# Fitting a helical minibinder to the strands of YqfC

A site built from β-strands poses a mixed chemical problem: its nonpolar side chains favor burial, while any polar group that loses contact with water needs a new partner. The site on the clostridial sporulation protein YqfC was of this kind, with tyrosines and isoleucines lying among charged residues. The binder was a helical protein of 76 residues.

Target sequence: MKKKKKHMLVKSVTDRLELPKDMMFGVPILTITGQNDLTVENYKGILEYREDKIRLSLKQGQVEICGTHLKIEYYTGEDMKISGQIDKLEYGR

Starting binder: SFYDEFIAALENDTAEARAILERALEENPKNATVIESLFAALDQLEKAESPEQYQTYFEILENLARDLGERLEAQQ

Predicted starting complex, target first:
Amino acid sequence: MKKKKKHMLVKSVTDRLELPKDMMFGVPILTITGQNDLTVENYKGILEYREDKIRLSLKQGQVEICGTHLKIEYYTGEDMKISGQIDKLEYGR
Amino acid sequence: SFYDEFIAALENDTAEARAILERALEENPKNATVIESLFAALDQLEKAESPEQYQTYFEILENLARDLGERLEAQQ
């Protein structure tokens, strides 16, 4: 794999060295707006992606989002926004 | 590696990337969940209407492809 030019792990240490933020980096935050929008912060990765189910790994465990016409509207490696009809959220280990 | 081959195909022609996934599913049915997720993400990449949407699904594809690549190596 191509080596990154300078290890541009761009989480600036000074910007994220505010201790509560760094200590909470792995803490997932889920924000639901109505039944159609879900924002997930601090997930680890996507375990399963389907129109009716999105399953995400978290630092501790996983979360399963069930619904219909689910889409990931944006995905930045730290945050994502899921849209669609959200029927159920279930935490798992 | 699977990851390198898939990403190269994805950057060149999504039809090549899709063919790689079809072969992977045929050869490795126990990895169907992650492979079907790659198919679903590829469909969204092809429908992308903005550079931001394209980048979103490209990054999802990268992460899923890395996961599959690691699984394939562990299963050899």

Every structure and change in binding described here was predicted by a computational model, and none was observed experimentally. Each mutant carried one swap and was compared with the running best, initially the starting binder.

## 1. p.Gln44Phe

Binder Gln44, in helix 3, lay against target Tyr49. Phenylalanine was predicted to weaken binding greatly. No reliable bound arrangement emerged, so there were no contacts to explain the loss.

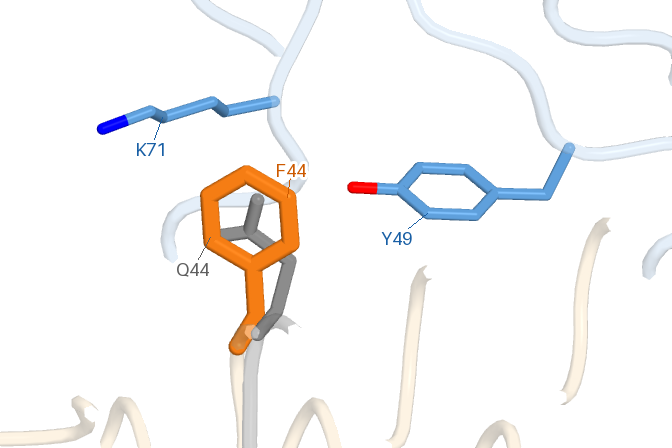
The p.Gln44Phe mutant overlaid on the earlier pose, with the old side chain gray, the new one orange, and target Tyr49 and Lys71 blue. Dashes in these pictures mark polar contacts in a single prediction; the description keeps to bonds found in a majority of the models.

## 2. p.Ile60Pro

Binder Ile60, in helix 4, sat among target Ile46, Ile72 and Tyr75. Proline was expected to hurt severely, and the mutant could not be placed with confidence. Lacking a backbone NH, proline may have disturbed the helix as well as covering less of this nonpolar patch.

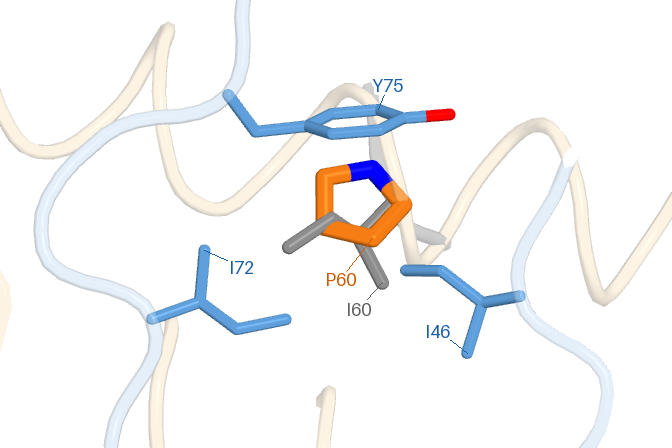
The p.Ile60Pro mutant on the earlier pose, with target Ile46, Ile72 and Tyr75.

## 3. p.Ile60Lys

Lysine replaced the same isoleucine, opposite target Ile46, Ile72 and Tyr75. Predicted binding fell sharply, leaving the complex ill defined. Burying a charge among these side chains was probably costly.

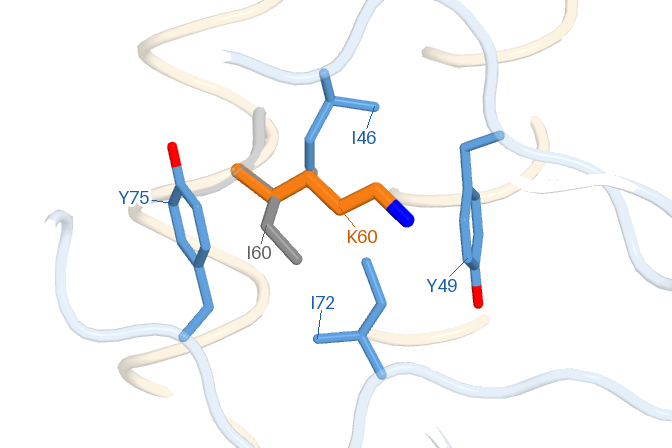
Target Ile46, Tyr49, Ile72 and Tyr75 around p.Ile60Lys, overlaid on the earlier pose.

## 4. p.Leu64Phe

Binder Leu64, in helix 4, touched target Ile46. The swap was predicted to weaken binding markedly. No dependable pose resulted; perhaps this interface could not accommodate the larger ring.

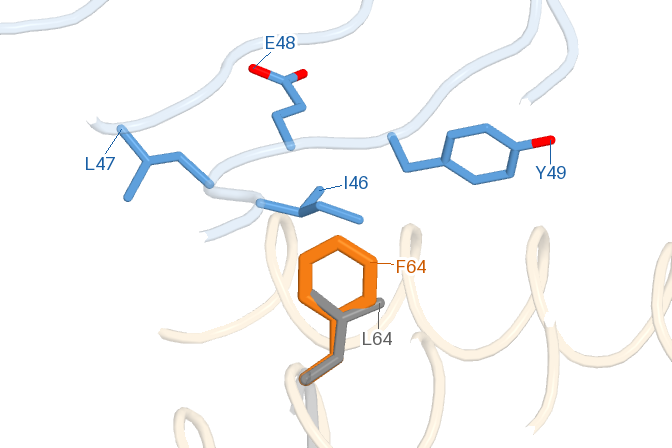
The p.Leu64Phe mutant on the earlier pose, beside target Ile46, Leu47, Glu48 and Tyr49.

## 5. p.Ile60Ala

Alanine cut binder Ile60, the neighbor of target Ile46, Ile72 and Tyr75, back to a methyl group. This was expected to hurt badly, and the binder's placement became uncertain. Because alanine is uncharged and suits helices, the result suggested that nonpolar bulk itself mattered here.

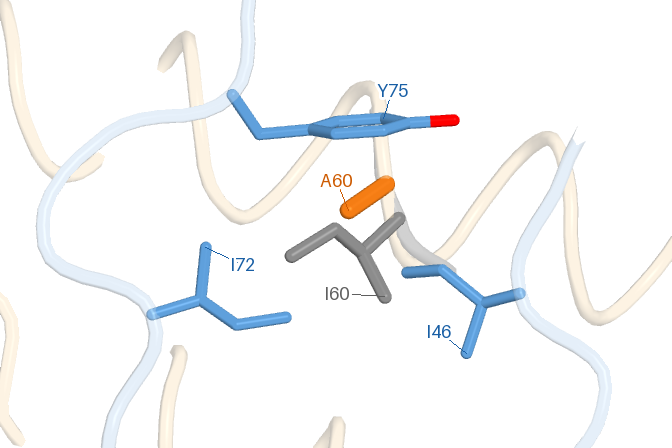
Target Ile46, Ile72 and Tyr75 with p.Ile60Ala superimposed on the earlier pose.

## 6. p.Tyr57Trp

Binder Tyr57, in helix 4, rested against target Tyr49 and Ile72, hydrogen-bonding to the former and to the backbone of the latter. Tryptophan brought a large predicted loss of binding, with no convincing complex. Either its greater size or the missing hydroxyl could have been responsible.

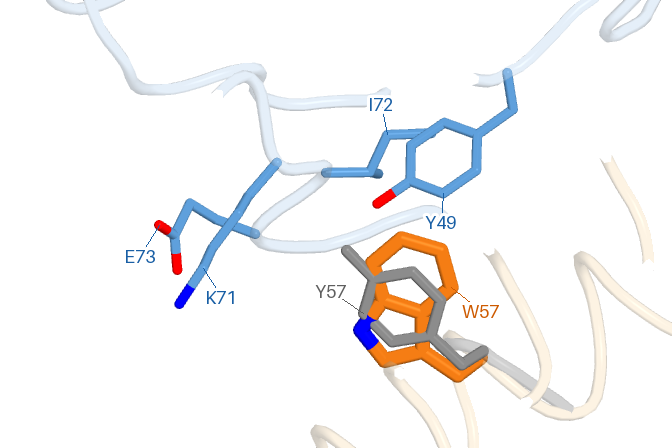
The p.Tyr57Trp mutant on the earlier pose, with target Tyr49, Lys71, Ile72 and Glu73.

## 7. p.Asn63His

Binder Asn63, in helix 4, formed a hydrogen bond with target Tyr75. Histidine was predicted to strengthen binding, and this mutant replaced the starting binder as the running best. His63 kept that bond, lay against target Gly45, Ile46 and Tyr75, and added a hydrogen bond to the Ile46 backbone. The imidazole probably helped by combining a flat packing surface with nitrogens able to pair with the strand.

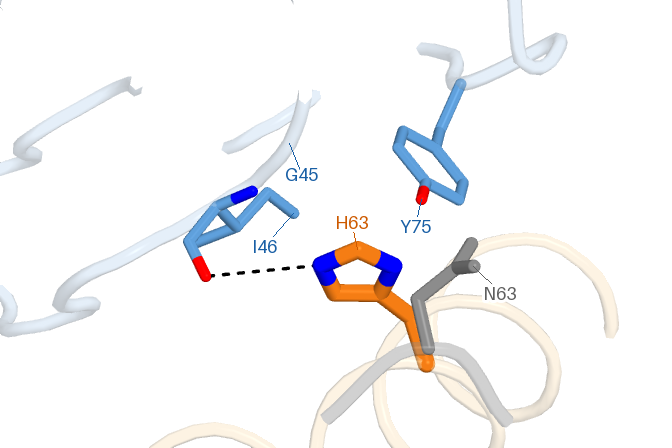
The p.Asn63His swap beside target Gly45, Ile46 and Tyr75.

## 8. p.Thr33Asn

Binder Thr33, in helix 3, leaned on target Glu48. Asparagine was expected to hurt greatly. Without a trustworthy pose, the cause remained unclear.

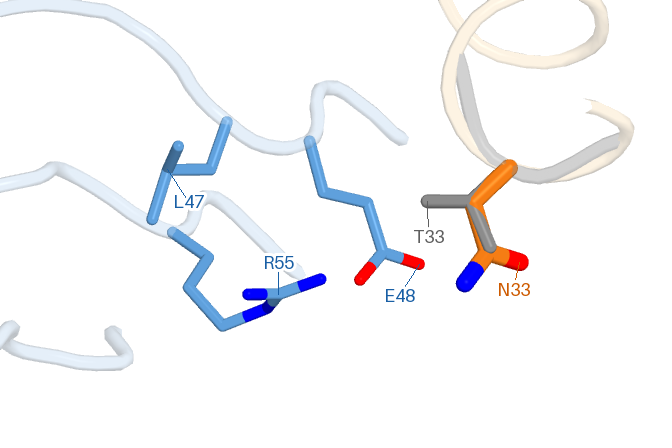
The p.Thr33Asn mutant on the earlier pose, with target Leu47, Glu48 and Arg55.

## 9. p.Ala40Thr

Binder Ala40, in helix 3, touched target Tyr49. Threonine was expected to help, and it joined His63 in the running best. Thr40 preserved the packing and hydrogen-bonded to the Tyr49 backbone, a plausible source of the gain, since a methyl group cannot satisfy a strand's polar atoms.

Elsewhere, binder Glu36 gained a salt bridge to target Arg50. Binder Gln44 and Thr56 lost their packing against target Tyr49 and Ile72, respectively, and binder Tyr57 lost its hydrogen bond to Tyr49.

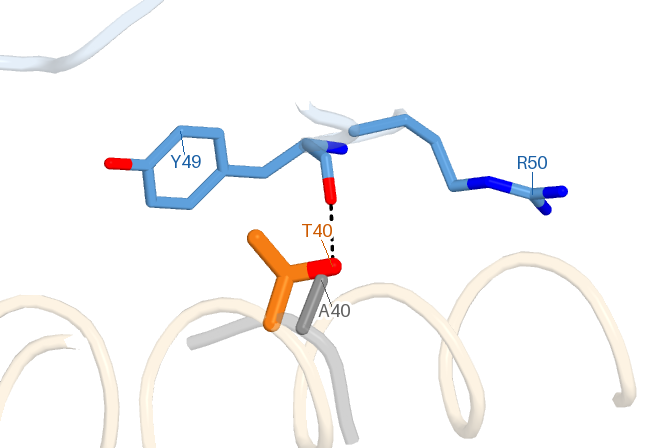
The p.Ala40Thr swap with target Tyr49 and Arg50.

## 10. p.Thr33Asn

Binder Thr33, still against target Glu48, was replaced again, now with Thr40 present. The swap was predicted to weaken binding, though less than before, and was not kept. Asn33 also touched Glu48, so the contacts did not explain the preference for threonine.

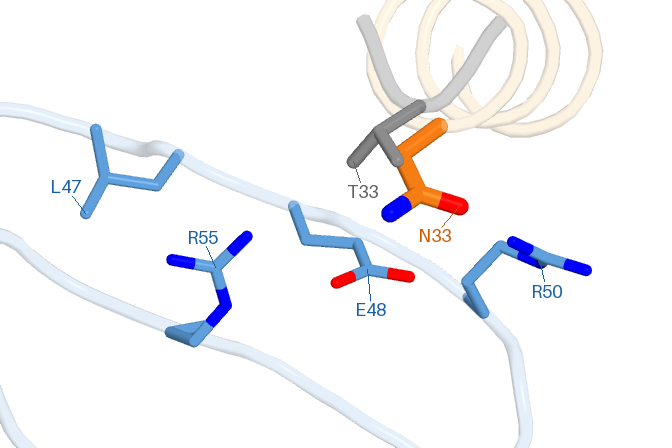
Target Leu47, Glu48, Arg50 and Arg55 around p.Thr33Asn.

## 11. p.His63Leu

Binder His63 contacted target Gly45, Ile46 and Tyr75, with hydrogen bonds to Tyr75 and the Ile46 backbone. Leucine was expected to hurt, so histidine stayed. Leu63 retained only the packing against Ile46. Taken with the asparagine comparison, this suggested that the position rewarded packing and hydrogen bonding together.

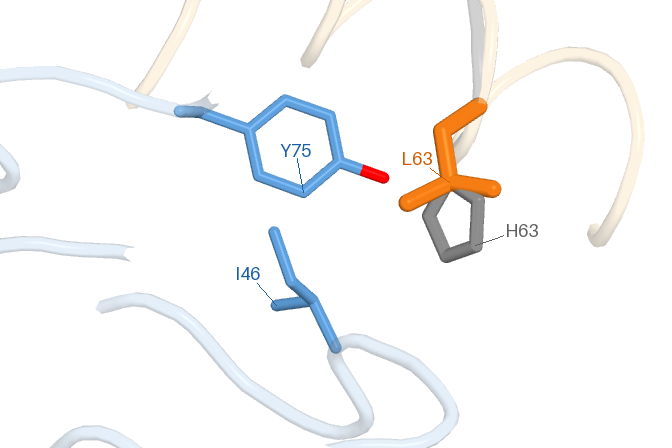
The p.His63Leu swap with target Ile46 and Tyr75, the old binder overlaid on the new pose.

## 12. p.Glu11Lys

Binder Glu11, in helix 1, had no persistent contact with the target. Reversing its charge left predicted binding about the same, and the running best stood. Lys11 likewise found no steady partner, probably because it lay away from the interface.

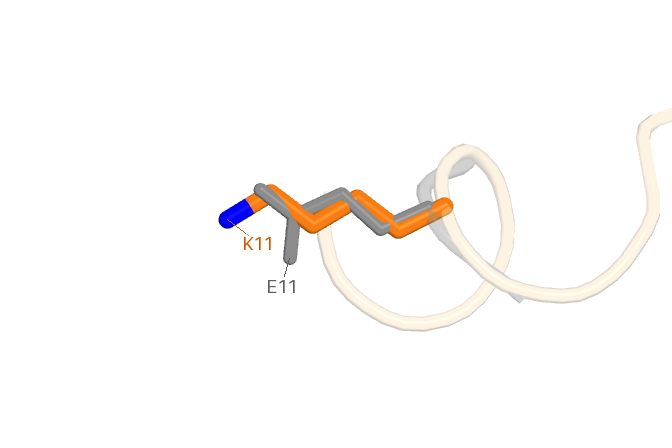
The p.Glu11Lys swap, with no target residue near enough to draw.

## 13. p.Ile60Val

Valine shortened binder Ile60 by one carbon where it met target Ile46, Ile72 and Tyr75. It was expected to make little difference and was not carried forward. Val60 kept the same partners, while target Arg50 lost its salt bridge to binder Glu36 and met binder Thr40. Valine shares isoleucine's β-branched, nonpolar shape, which apparently sufficed.

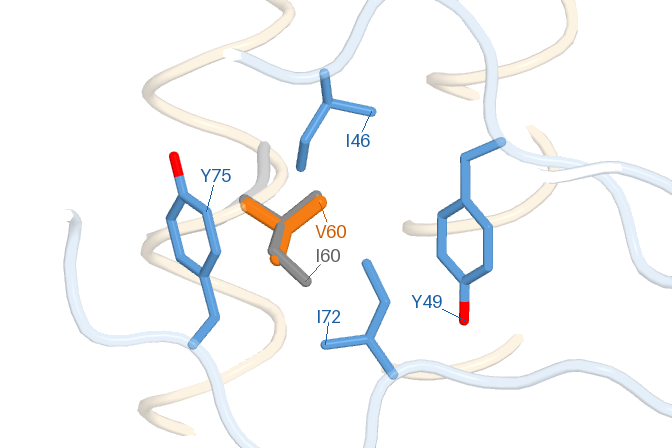
The p.Ile60Val swap among target Ile46, Tyr49, Ile72 and Tyr75.

## 14. p.Ala41Leu

Binder Ala41, in helix 3, sat against target Tyr49. Leucine was predicted to weaken binding drastically, and no reliable complex was obtained. The space beside the tyrosine may have admitted only a small side chain.

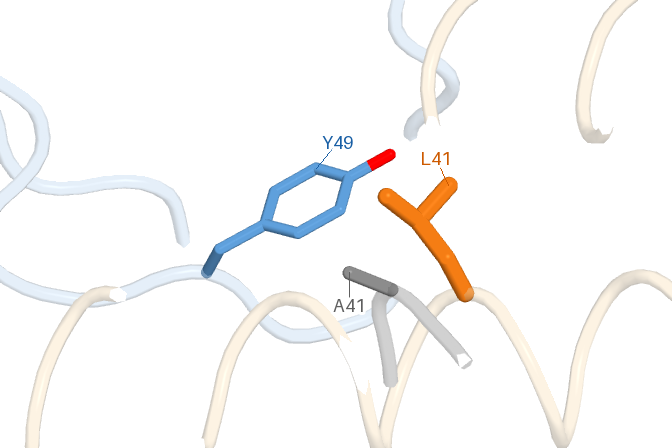
The p.Ala41Leu swap beside target Tyr49.

## 15. p.Ile60Leu

Binder Ile60, against target Ile46, Ile72 and Tyr75, was exchanged for its isomer. The swap was expected to hurt, and isoleucine remained. Leu60 kept Ile72 and reached target Tyr49 but left Ile46 and Tyr75. Binder Ser37, Glu59 and His63 also lost contact with target Glu48, Tyr75 and Gly45, respectively. With size unchanged, the location of the branch seemed to govern the fit.

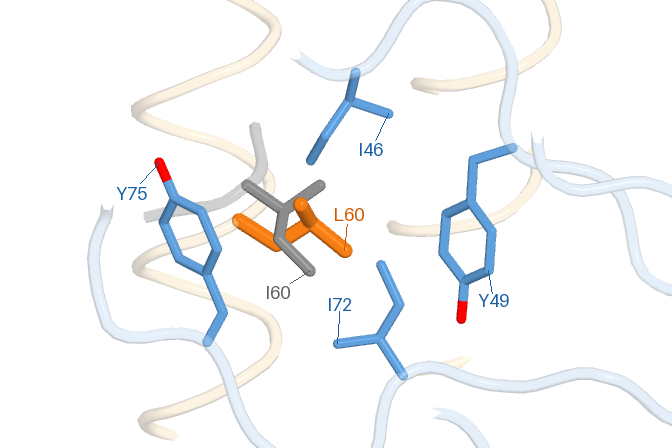
Target Ile46, Tyr49, Ile72 and Tyr75 around p.Ile60Leu.

## 16. p.Leu64Phe

Binder Leu64, touching target Ile46, became phenylalanine again, now alongside Thr40 and His63. Predicted binding was essentially unchanged, and leucine was retained. Phe64 spread across target Ile46, Leu47, Glu48 and Tyr49, and binder Thr40, Gln44 and Ile60 gained contacts. However, binder Ser37, Thr56 and Glu59 parted from target Glu48, Tyr74 and Tyr75, respectively, so gains and losses may have canceled.

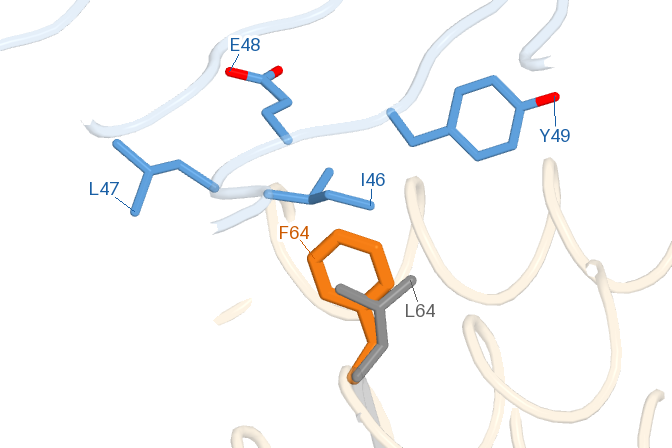
The p.Leu64Phe swap with target Ile46, Leu47, Glu48 and Tyr49, the old binder overlaid on the new pose.

## 17. p.Glu36Gln

Binder Glu36, in helix 3, formed a salt bridge with target Arg50. Removing the charge was expected neither to help nor to hurt appreciably, and the running best stood. Gln36 only grazed target Tyr49 and Arg50, suggesting that the bridge had contributed little.

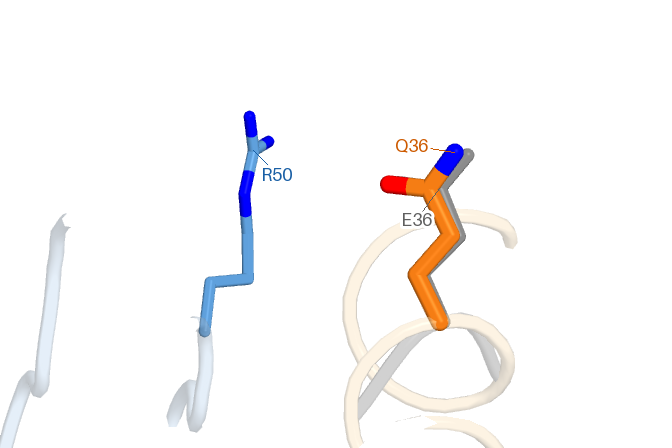
The p.Glu36Gln swap near target Arg50.

## 18. p.Gln44Phe

In the running best, binder Gln44 only brushed target Tyr49, Glu51 and Lys71. Phenylalanine was now predicted to strengthen binding, and it was kept. Its ring settled against those residues and binder Ile60 reached Tyr49, although binder Glu36 lost its bridge to target Arg50. The ring probably covered the tyrosine and the nonpolar stems of the charged side chains.

The same swap had been strongly unfavorable in the starting binder. Thr40, His63 or both evidently altered its effect, but no mutant separated their roles in this reversal.

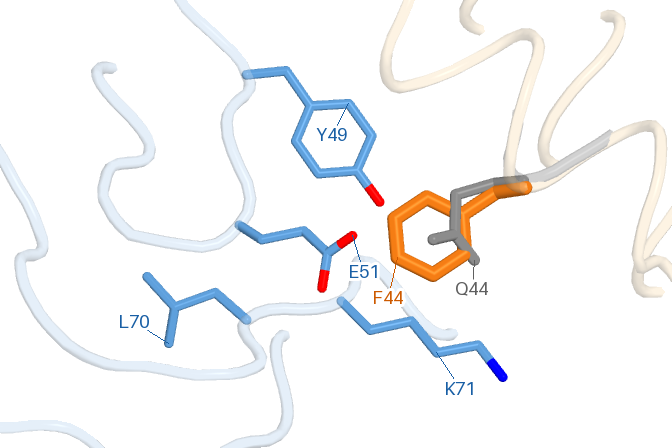
The p.Gln44Phe swap with target Tyr49, Glu51, Leu70 and Lys71.

## What YqfC wants from a binder

The best design overall was p.Ala40Thr + p.Gln44Phe + p.Asn63His, predicted to bind far more strongly than the start.

Final binder: SFYDEFIAALENDTAEARAILERALEENPKNATVIESLFTALDFLEKAESPEQYQTYFEILEHLARDLGERLEAQQ

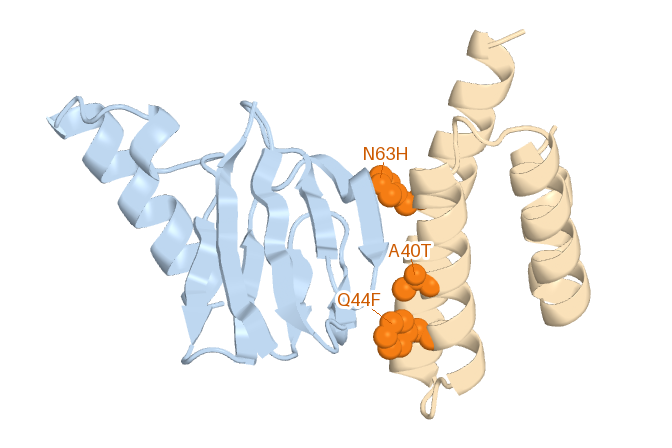
The whole final complex, with the target pale blue, the binder pale orange and the side chains that differ from the start as orange spheres.

Along binder helix 3, the predictions favored surrounding target Tyr49 with a small Ala41 and with hydroxyl-bearing Ser37 and Thr40, which bonded to its backbone. An aromatic Phe44 was favored with Thr40 and His63 already present, and threonine was preferred to asparagine at binder position 33.

Along helix 4, they favored a β-branched nonpolar residue at position 60, isoleucine or valine, against target Ile46, Ile72 and Tyr75. On either side, the polar rings of binder Tyr57 and His63 bonded to the backbones of target Ile72 and Ile46, respectively. Leucine sufficed at binder position 64, where phenylalanine was at best neutral.

The charge swaps at binder positions 11 and 36 mattered little. The predictions disfavored proline, lysine, alanine or leucine at 60, leucine at 41 or 63, and tryptophan at 57, as well as phenylalanine at 44 or 64 in the unaltered starting binder.